# Side-chain swaps in a nanobody against a DUF4288 domain-containing protein

The target was a DUF4288 domain-containing protein from Gammaproteobacteria.

Target sequence: MLGLVKGNDQTIGFVYYCLLCGVINMDEVNRWAEKVIGENEVSDLPDYIFDLIDFKGEVTELRRLIGLFPSWECTKAQDRAVCGIAVKRGEKLSQDDVSFNEEQALEALKKHPEIEKLFRETFPFIDL

Starting nanobody (the binder), numbered sequentially along the chain: QVQLQESGGGLVQAGGSLRLSCAASGNISGFLLSGWYRQAPGKEREFVASIYRFGRTNYADSVKGRFTISRDNAKNTVYLQMNSLKPEDTAVYYCAVDIGGRSSSEDEADYWGQGTQVTVSS

In silico complex, binder last:
């Protein structure tokens, strides 16, 4: 199960979530799409994956391109763990935008190894 | 169950300023992306500005240097400061938020406000 289509969208949902959080950037979405194409039969992939290789538009245009509403569900603790990945990648948490600090985000990541595992499996080209 | 309410629109002369507010209410756990869009009569809705969870912002080329998006998480409110307004900025302005795909919307964002009219006279 690739998780790339309506009704089974966990993979694109996680990618989108990471993009919205700022954990990854659009270039890394492009590289992820290349990985997906390299690992799968073309006939198994939704059309939007091929458009993502060189997509340079705004995030809001991305939802329109995908043509489905991707979702990835997580607990509040797992969400904080994703923010911990952002911290490890050098993002500063804006004190105006989150209710926790960088140390708390990193601690959440340590407590949720399933989040780090999912991130590394999804983006193996990123050194975490 | 998120409700968005825009305010601050109105009639203003070219060169003037307006500040739009978008207050969010309901059962929310946090926004990942907040933004402003606008739609002029007979045109498609277009992106204006967005602010990511960690404070990074993006702007449409047509508004860069004139508009500023900001957010107050304690109030669950997003702002759009619009300076040096031009007649081409005339549109209905919509607030939108994305919480990571938790709505049934297949649109550019999970939730949308009802819009506030901005009219810039020459």
């Amino acid at each position: 199960m690739l998780g790339l289509v309506k009704g089974n969208d966990q993979t694109i949902g996680f990618v989108y979530y990471c993009l919205l959080c700022g954990v990854i950037n659009m270039d890394e979405v492009n590289r992820w799409a290349e990985k997906v194409i390299g690992e799968n039969e073309v006939s198994d992939l939704p059309d939007y994956i091929f458009d993502l290789i060189d997509f340079k538009g705004e995030v809001t245009e991305l939802r329109r391109l995908i043509g489905l509403f991707p979702s990835w569900e997580c607990t509040k603790a797992q969400d904080r763990a994703v923010c911990g990945i952002a911290v490890k990648r050098g993002e500063k948490l804006s004190q105006d935008d989150v209710s926790f600090n960088e140390e708390q985000a990193l601690e959440a990541l340590k407590k949720h190894p399933e989040i780090e595992k999912l991130f590394r499996e999804t983006f193996p080209f990123i050194d975490l | 169950q998120v409700q968005l309410q825009e305010s601050g629109g109105g009639l203003v002369q070219a060169g003037g300023s307006l500040r739009l507010s978008c207050a969010a209410s309901g059962n929310i756990s946090g926004f990942l992306l907040s933004g402003w869009y606008r739609q002029a009569p007979g045109k498609e809705r277009e992106f204006v500005a967005s602010i990511y969870r960690f404070g990074r912002t993006n702007y449409a080329d047509s508004v860069k240097g004139r508009f500023t998006i900001s957010r107050d998480n304690a109030k669950n409110t997003v702002y759009l400061q619009m300076n040096s307004l031009k007649p081409e900025d005339t549109a209905v302005y919509y607030c939108a938020v994305d919480i990571g795909g938790r709505s049934s919307s297949e649109d550019e964002a999970d939730y949308w406000g009802q819009g506030t009219q901005v009219t810039v006279s020459s």

All structures and binding effects reported here were predicted by computation, and none was measured in a laboratory.

Trial 1. With L32R+G101Y, predicted binding weakened. Binder L32, in CDR1, had rested against target Y17, L20 and C21, while G101, in CDR3, only grazed target F69, P70 and S71. The variant could not be placed reliably. A charge on that largely nonpolar patch may have been costly, but the swaps were not separated. The starting design remained the incumbent, the best so far.

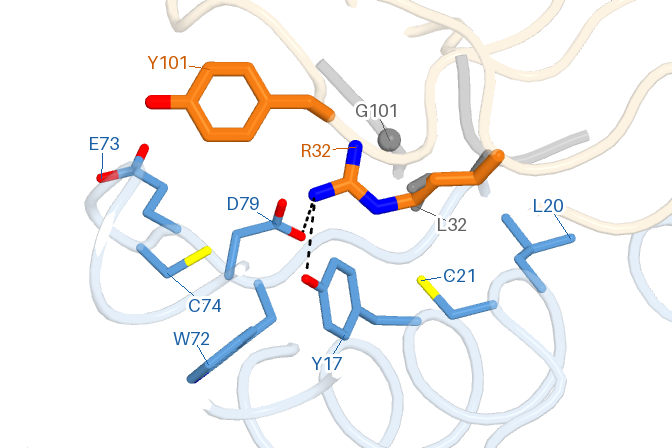
L32R+G101Y near target Y17, L20, C21 and W72 to C74, with old side chains in gray, new ones in orange and target residues in blue. The close-ups each come from a single predicted structure, whose polar contacts are dashed; only those that persist from model to model count as bonds in the text.

Trial 2. Under the Y52F variant, the modelled interaction was essentially unaffected. Either ring at this CDR2 position lay against target L20 and V59, suggesting that the hydroxyl contributed little at this stage. Y52 was retained.

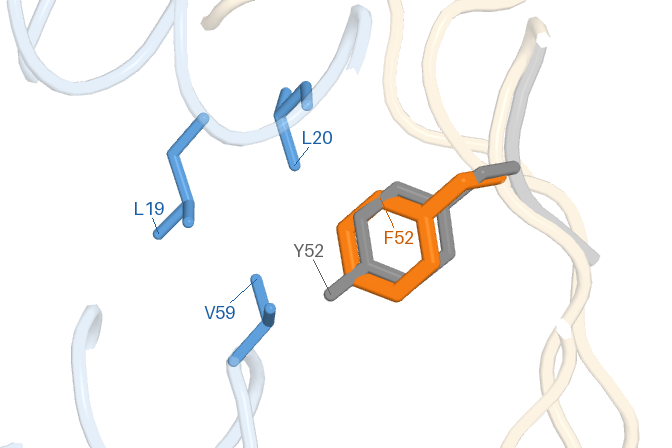
Y52F beside target L19, L20 and V59.

Trial 3. Adding R53N made predicted binding much weaker. Binder R53, in CDR2, had leaned on target C21 and formed a salt bridge with target D79. No dependable binding geometry emerged with asparagine, which probably lacked both the reach and the charge for that role. The swap was discarded.

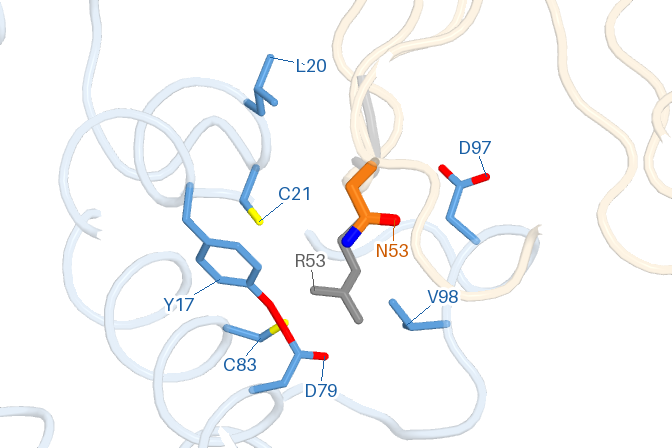
R53N with target Y17, L20, C21, D79 and C83.

Trial 4. Computed affinity for G101R was improved. Where glycine had scarcely met the target, arginine formed a salt bridge with target E73. Binder R102 also gained a salt bridge with target D9 and a hydrogen bond to the target F69 backbone, and binder A109 settled against F69. These CDR3 gains apparently outweighed the loss of links from binder D107 and E108 to target R63 and R64, respectively. The variant became the incumbent.

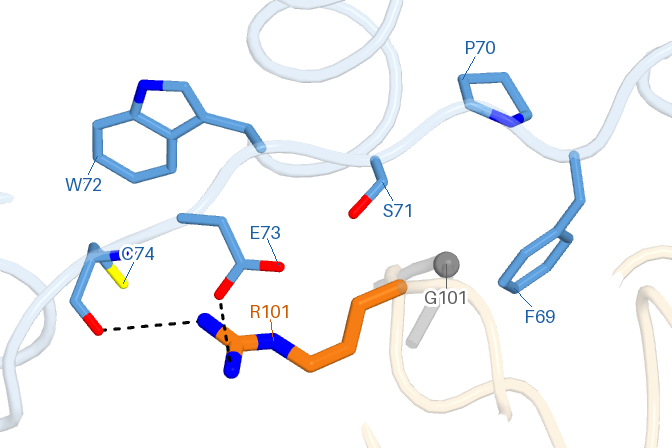
G101R along the target stretch from F69 to C74.

Trial 5. With F54L+R102F, predicted binding held about steady. In CDR2, leucine kept the contacts with target C21, C83 and L93 but gave up those with A86, E91 and V98. In CDR3, phenylalanine lost the arginine's links to target D9, F69 and S71 and only brushed C74. The result could have reflected two neutral swaps or two opposing ones. Neither was adopted here.

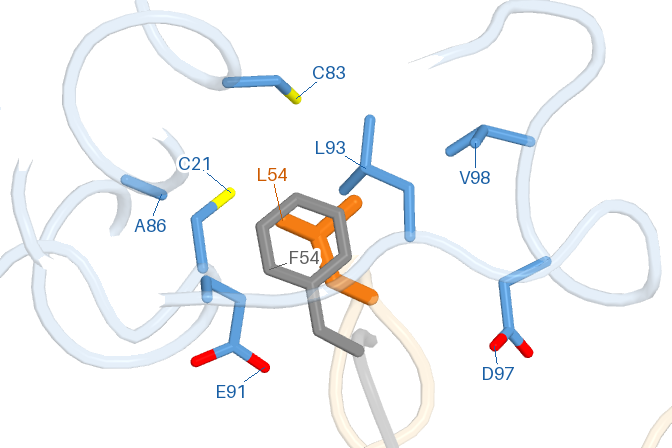
F54L among target C21, C83, A86, E91, L93 and V98.

Trial 6. Under the L33A+R102F variant, the modelled interaction was disfavoured. Binder L33, in CDR1, had spanned target L20 and V59, whereas alanine reached only L20. F102 again lacked the arginine's polar links. Reduced nonpolar coverage and lost charge pairing were both plausible causes, and the incumbent stood.

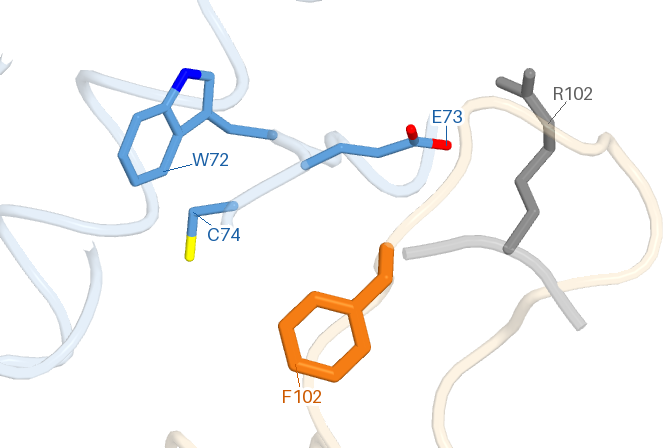
R102F near target W72, E73 and C74, with the old binder laid onto the new pose.

Trial 7. Adding N58Y made little difference to predicted binding. Binder N58, in CDR2, had been at the edge of contact with target E58, and tyrosine found no lasting partner. Framework residue N73 lost its hold on target D97 without evident cost. The swap was not kept.

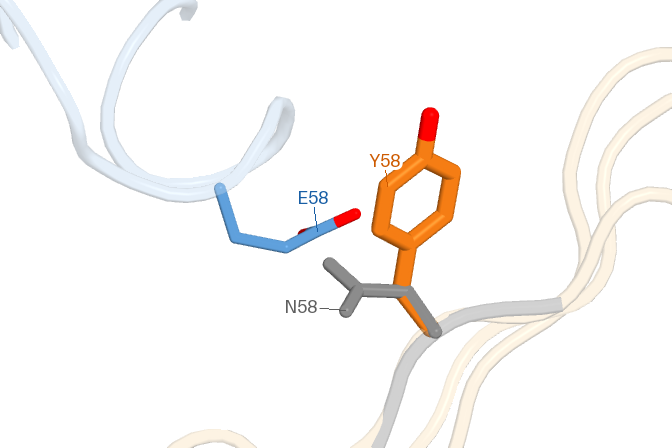
Binder N58Y near target E58.

Trial 8. Computed affinity for F54L alone was greatly improved. Leucine again touched only target C21, C83 and L93, and binder R53 gained a backbone-to-backbone hydrogen bond with target L20, while binder N73 lost its bonds to target D96 and D97. The smaller side chain may have let CDR2 seat more closely, although the contacts did not fully explain so large a gain. By comparison, R102F appeared to have cancelled this benefit in trial 5. The variant became the incumbent.

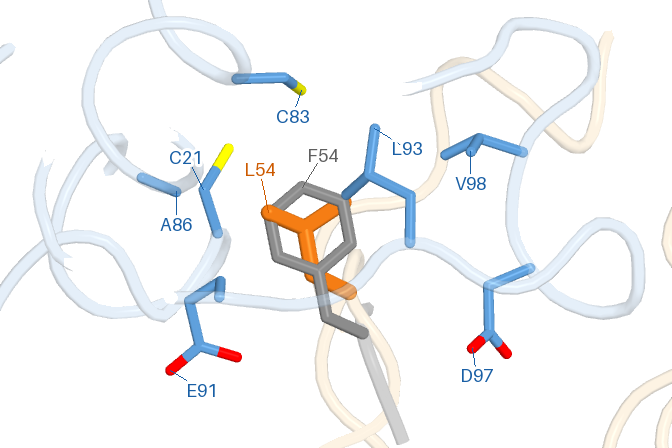
F54L with target C21, C83, L93 and their neighbours A86, E91 and V98.

Trial 9. With D98E, predicted binding was about the same. Both acids at this CDR3 position hydrogen-bonded to target Y16 and formed a salt bridge with target R63, so the extra length seemed to be tolerated. Elsewhere, binder R101 gained contact with target C74 and binder R102 lost its pairing with target D9. D98 stayed.

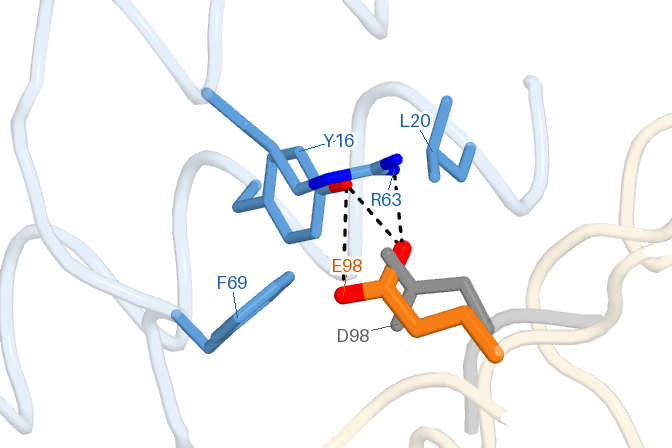
D98E with target Y16, L20, R63 and F69.

Trial 10. Under the L32F+L33Y variant, the modelled interaction was favoured. Binder F32 covered target Y17, L20 and C21, the last of which leucine no longer reached in the incumbent. Binder Y33 preserved the contacts with target L20 and V59 and added a hydrogen bond to target E58. Binder S50 and Y52 also bonded to E58, and framework Y37 to target T60, while contacts with target D96 and D97 thinned. The rings plausibly combined broader nonpolar coverage with a polar network at its rim, though neither was tested alone. Both entered the incumbent.

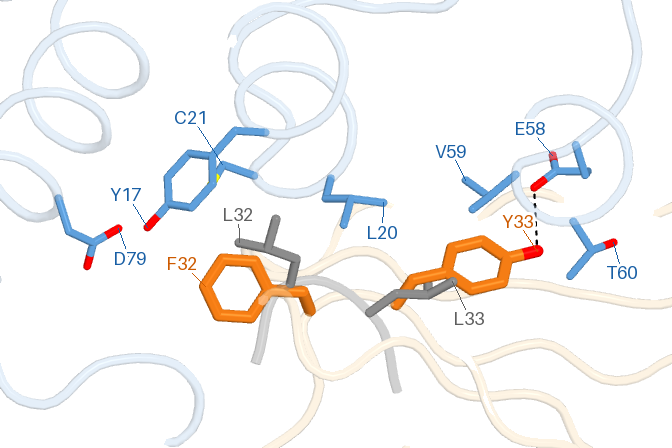
L32F+L33Y against target Y17, L20, C21, E58, V59 and T60.

Trial 11. Adding R53H made predicted binding weaker. Histidine preserved the backbone bond to target L20 and the contact with C21, but not the salt bridge with D79. Together with trial 3, this suggested that the position needed a long, positively charged side chain. R53 was retained.

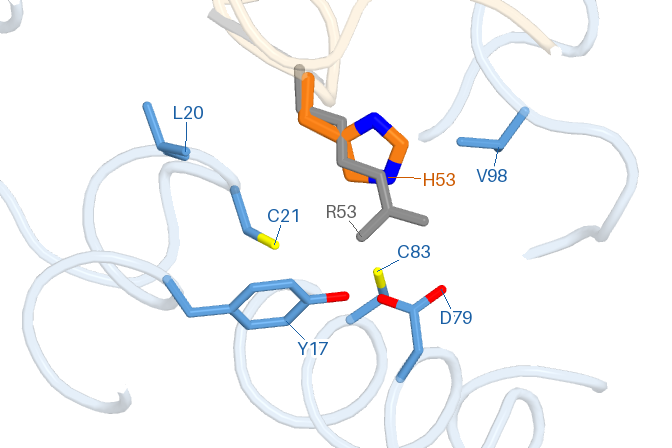
R53H near target L20, C21 and D79.

Trial 12. Computed affinity for Y33E+G100Y was severely compromised. Binder E33 still touched target L20 but lost V59 and E58, and the bonds from binder S50 and Y52 to E58 also disappeared. In CDR3, Y100 lay against target Y17, which glycine had hardly reached. Repulsion between the new acid and target E58 was a likely cause, but a cost from Y100 could not be excluded. Both swaps were dropped.

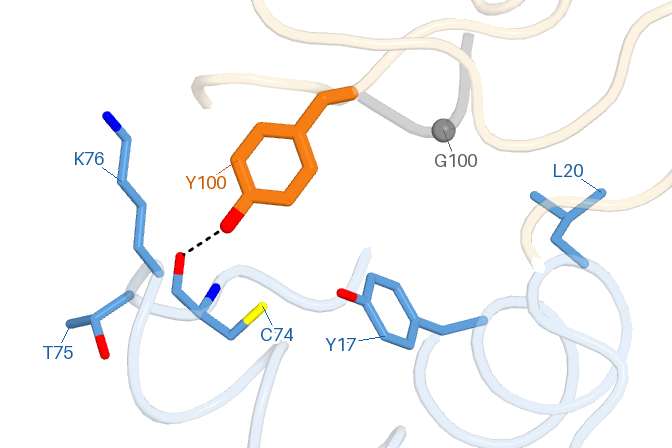
G100Y near target Y17, L20 and C74 to K76.

Trial 13. With F32N+R53M, predicted binding weakened sharply. Binder N32 kept only target L20, leaving Y17 and C21. Methionine touched all three and kept the backbone bond to L20, but could not pair with target D79. Binder R102 also lost its links to target D9 and F69. The result fitted a need for nonpolar bulk at 32 and charge at 53, without apportioning the loss. The incumbent was unchanged.

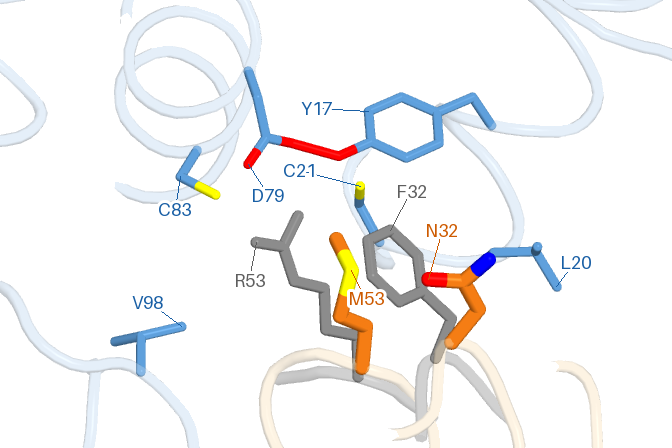
F32N+R53M with target Y17, L20, C21 and D79.

Trial 14. Under the G55I+N58A variant, the modelled interaction was disfavoured. Both positions lay in CDR2. Like glycine, I55 made only marginal contact with target D97. Binder N58 by now hydrogen-bonded to target E58, and alanine removed that bond. New contacts from binder N73 to target D96 and D97 evidently did not compensate, and the pair was rejected.

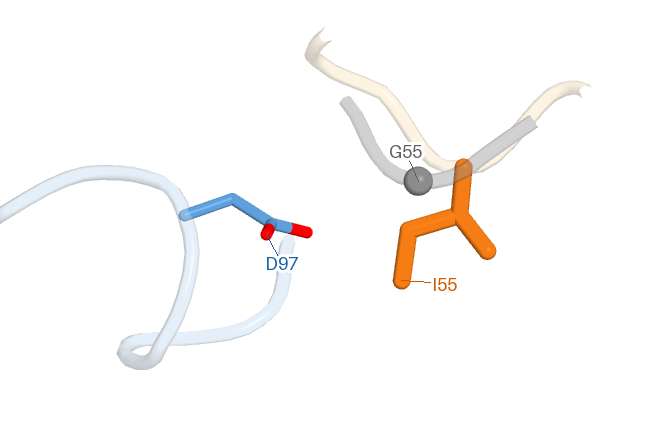
G55I near target D97.

Trial 15. Adding G55I alone also made predicted binding weaker, so the previous loss did not require N58A. Isoleucine merely skimmed target S94, and binder D72 came close to the like-charged target D96. That repulsion, or a loop shape more easily adopted by glycine, may have accounted for the result. G55 stayed.

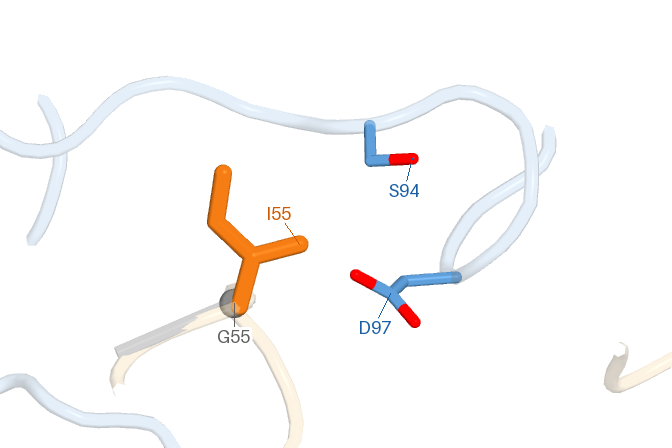
G55I near target S94 and D97.

Trial 16. Computed affinity for G100I+A109Q was improved. Neither new CDR3 side chain engaged the target much: I100 grazed target Y17, and Q109 touched target F69 less than alanine had. Elsewhere, binder L54 gained a backbone-to-backbone bond with target C21 and binder R101 settled against target F69 and S71, while binder R102 lost D9 and F69. The benefit was perhaps indirect, through loop shape, and could not be assigned to either swap. The pair joined the incumbent.

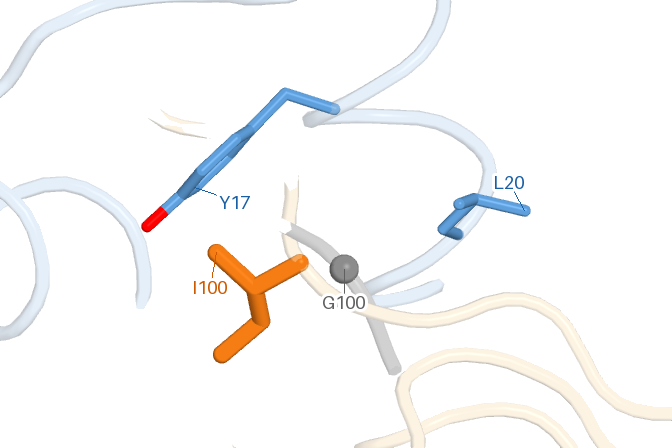
G100I beside target Y17 and L20.

Trial 17. With R101I, predicted binding weakened. Binder R101 had lain along target F69 and S71 and shared a backbone bond with W72. Isoleucine kept only a faint contact with W72, and binder R102 lost a hydrogen bond to target Y17. Since R101 no longer paired with target E73, its long, flexible shape may have mattered as well as its charge. Arginine was retained.

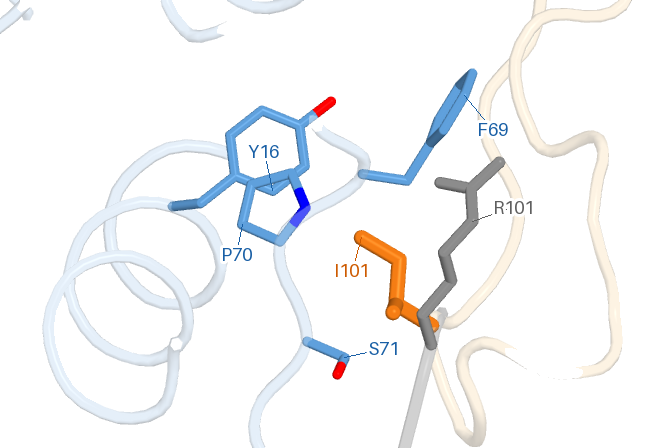
R101I with target Y16, F69, P70 and S71.

Trial 18. Under the D110F variant, the modelled interaction was disfavoured. Binder D110, in CDR3, had formed salt bridges with target R63 and R64 and touched F69. Phenylalanine lay against target V59 and T60 instead, and binder R101 lost its contacts with target F69, S71 and W72. Although binder D98 regained a salt bridge with R63, removing the acid seemed to unsettle the loop. The swap was not kept.

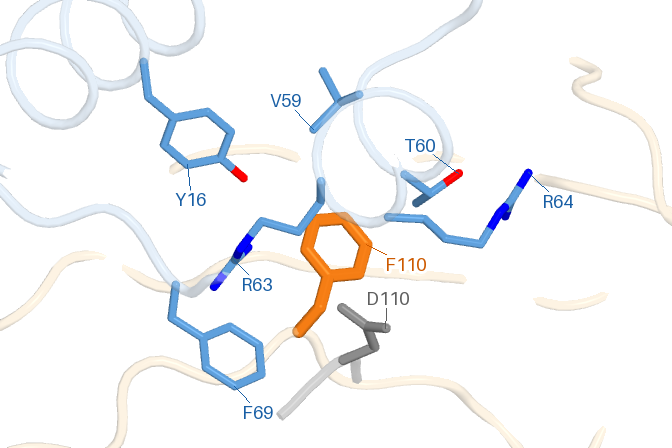
D110F with target V59, T60, R63, R64 and F69.

The best design was the incumbent from trial 16, carrying L32F+L33Y+F54L+G100I+G101R+A109Q. It was predicted to bind far better than the starting nanobody, and its interface was modelled with confidence.

Final sequence: QVQLQESGGGLVQAGGSLRLSCAASGNISGFFYSGWYRQAPGKEREFVASIYRLGRTNYADSVKGRFTISRDNAKNTVYLQMNSLKPEDTAVYYCAVDIIRRSSSEDEQDYWGQGTQVTVSS

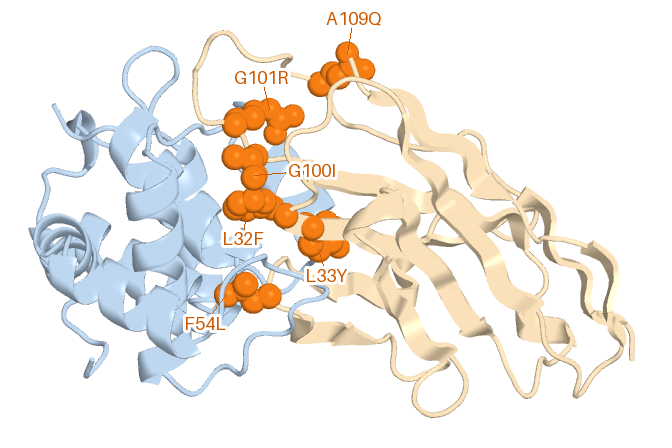
The final complex, with the target in pale blue, the binder in pale orange and side chains that differ from the start as orange spheres.

For this target, the predictions favoured nonpolar coverage of Y17, L20, C21 and V59, surrounded by matched polar contacts. Binder F32 and Y33, favoured as a pair, supplied that coverage with Y52, while binder S50, N58 and the hydroxyls of Y33 and Y52 bonded to target E58. In CDR2, the preference was for arginine at 53 facing target D79, leucine rather than phenylalanine at 54 against target C83 and L93, and glycine at 55. In CDR3, it was for arginine at 101 along target F69 to W72, probably arginine at 102, and an acid at 110 facing target R63 and R64. Either acid served at 98, and I100 and Q109 were supported only together.

The predictions argued against removing the charge at binder positions 53 or 110, and against isoleucine at 55 or 101. Less directly, because the evidence came from paired swaps, they also disfavoured arginine or asparagine at 32, alanine or glutamate at 33, and phenylalanine at 102.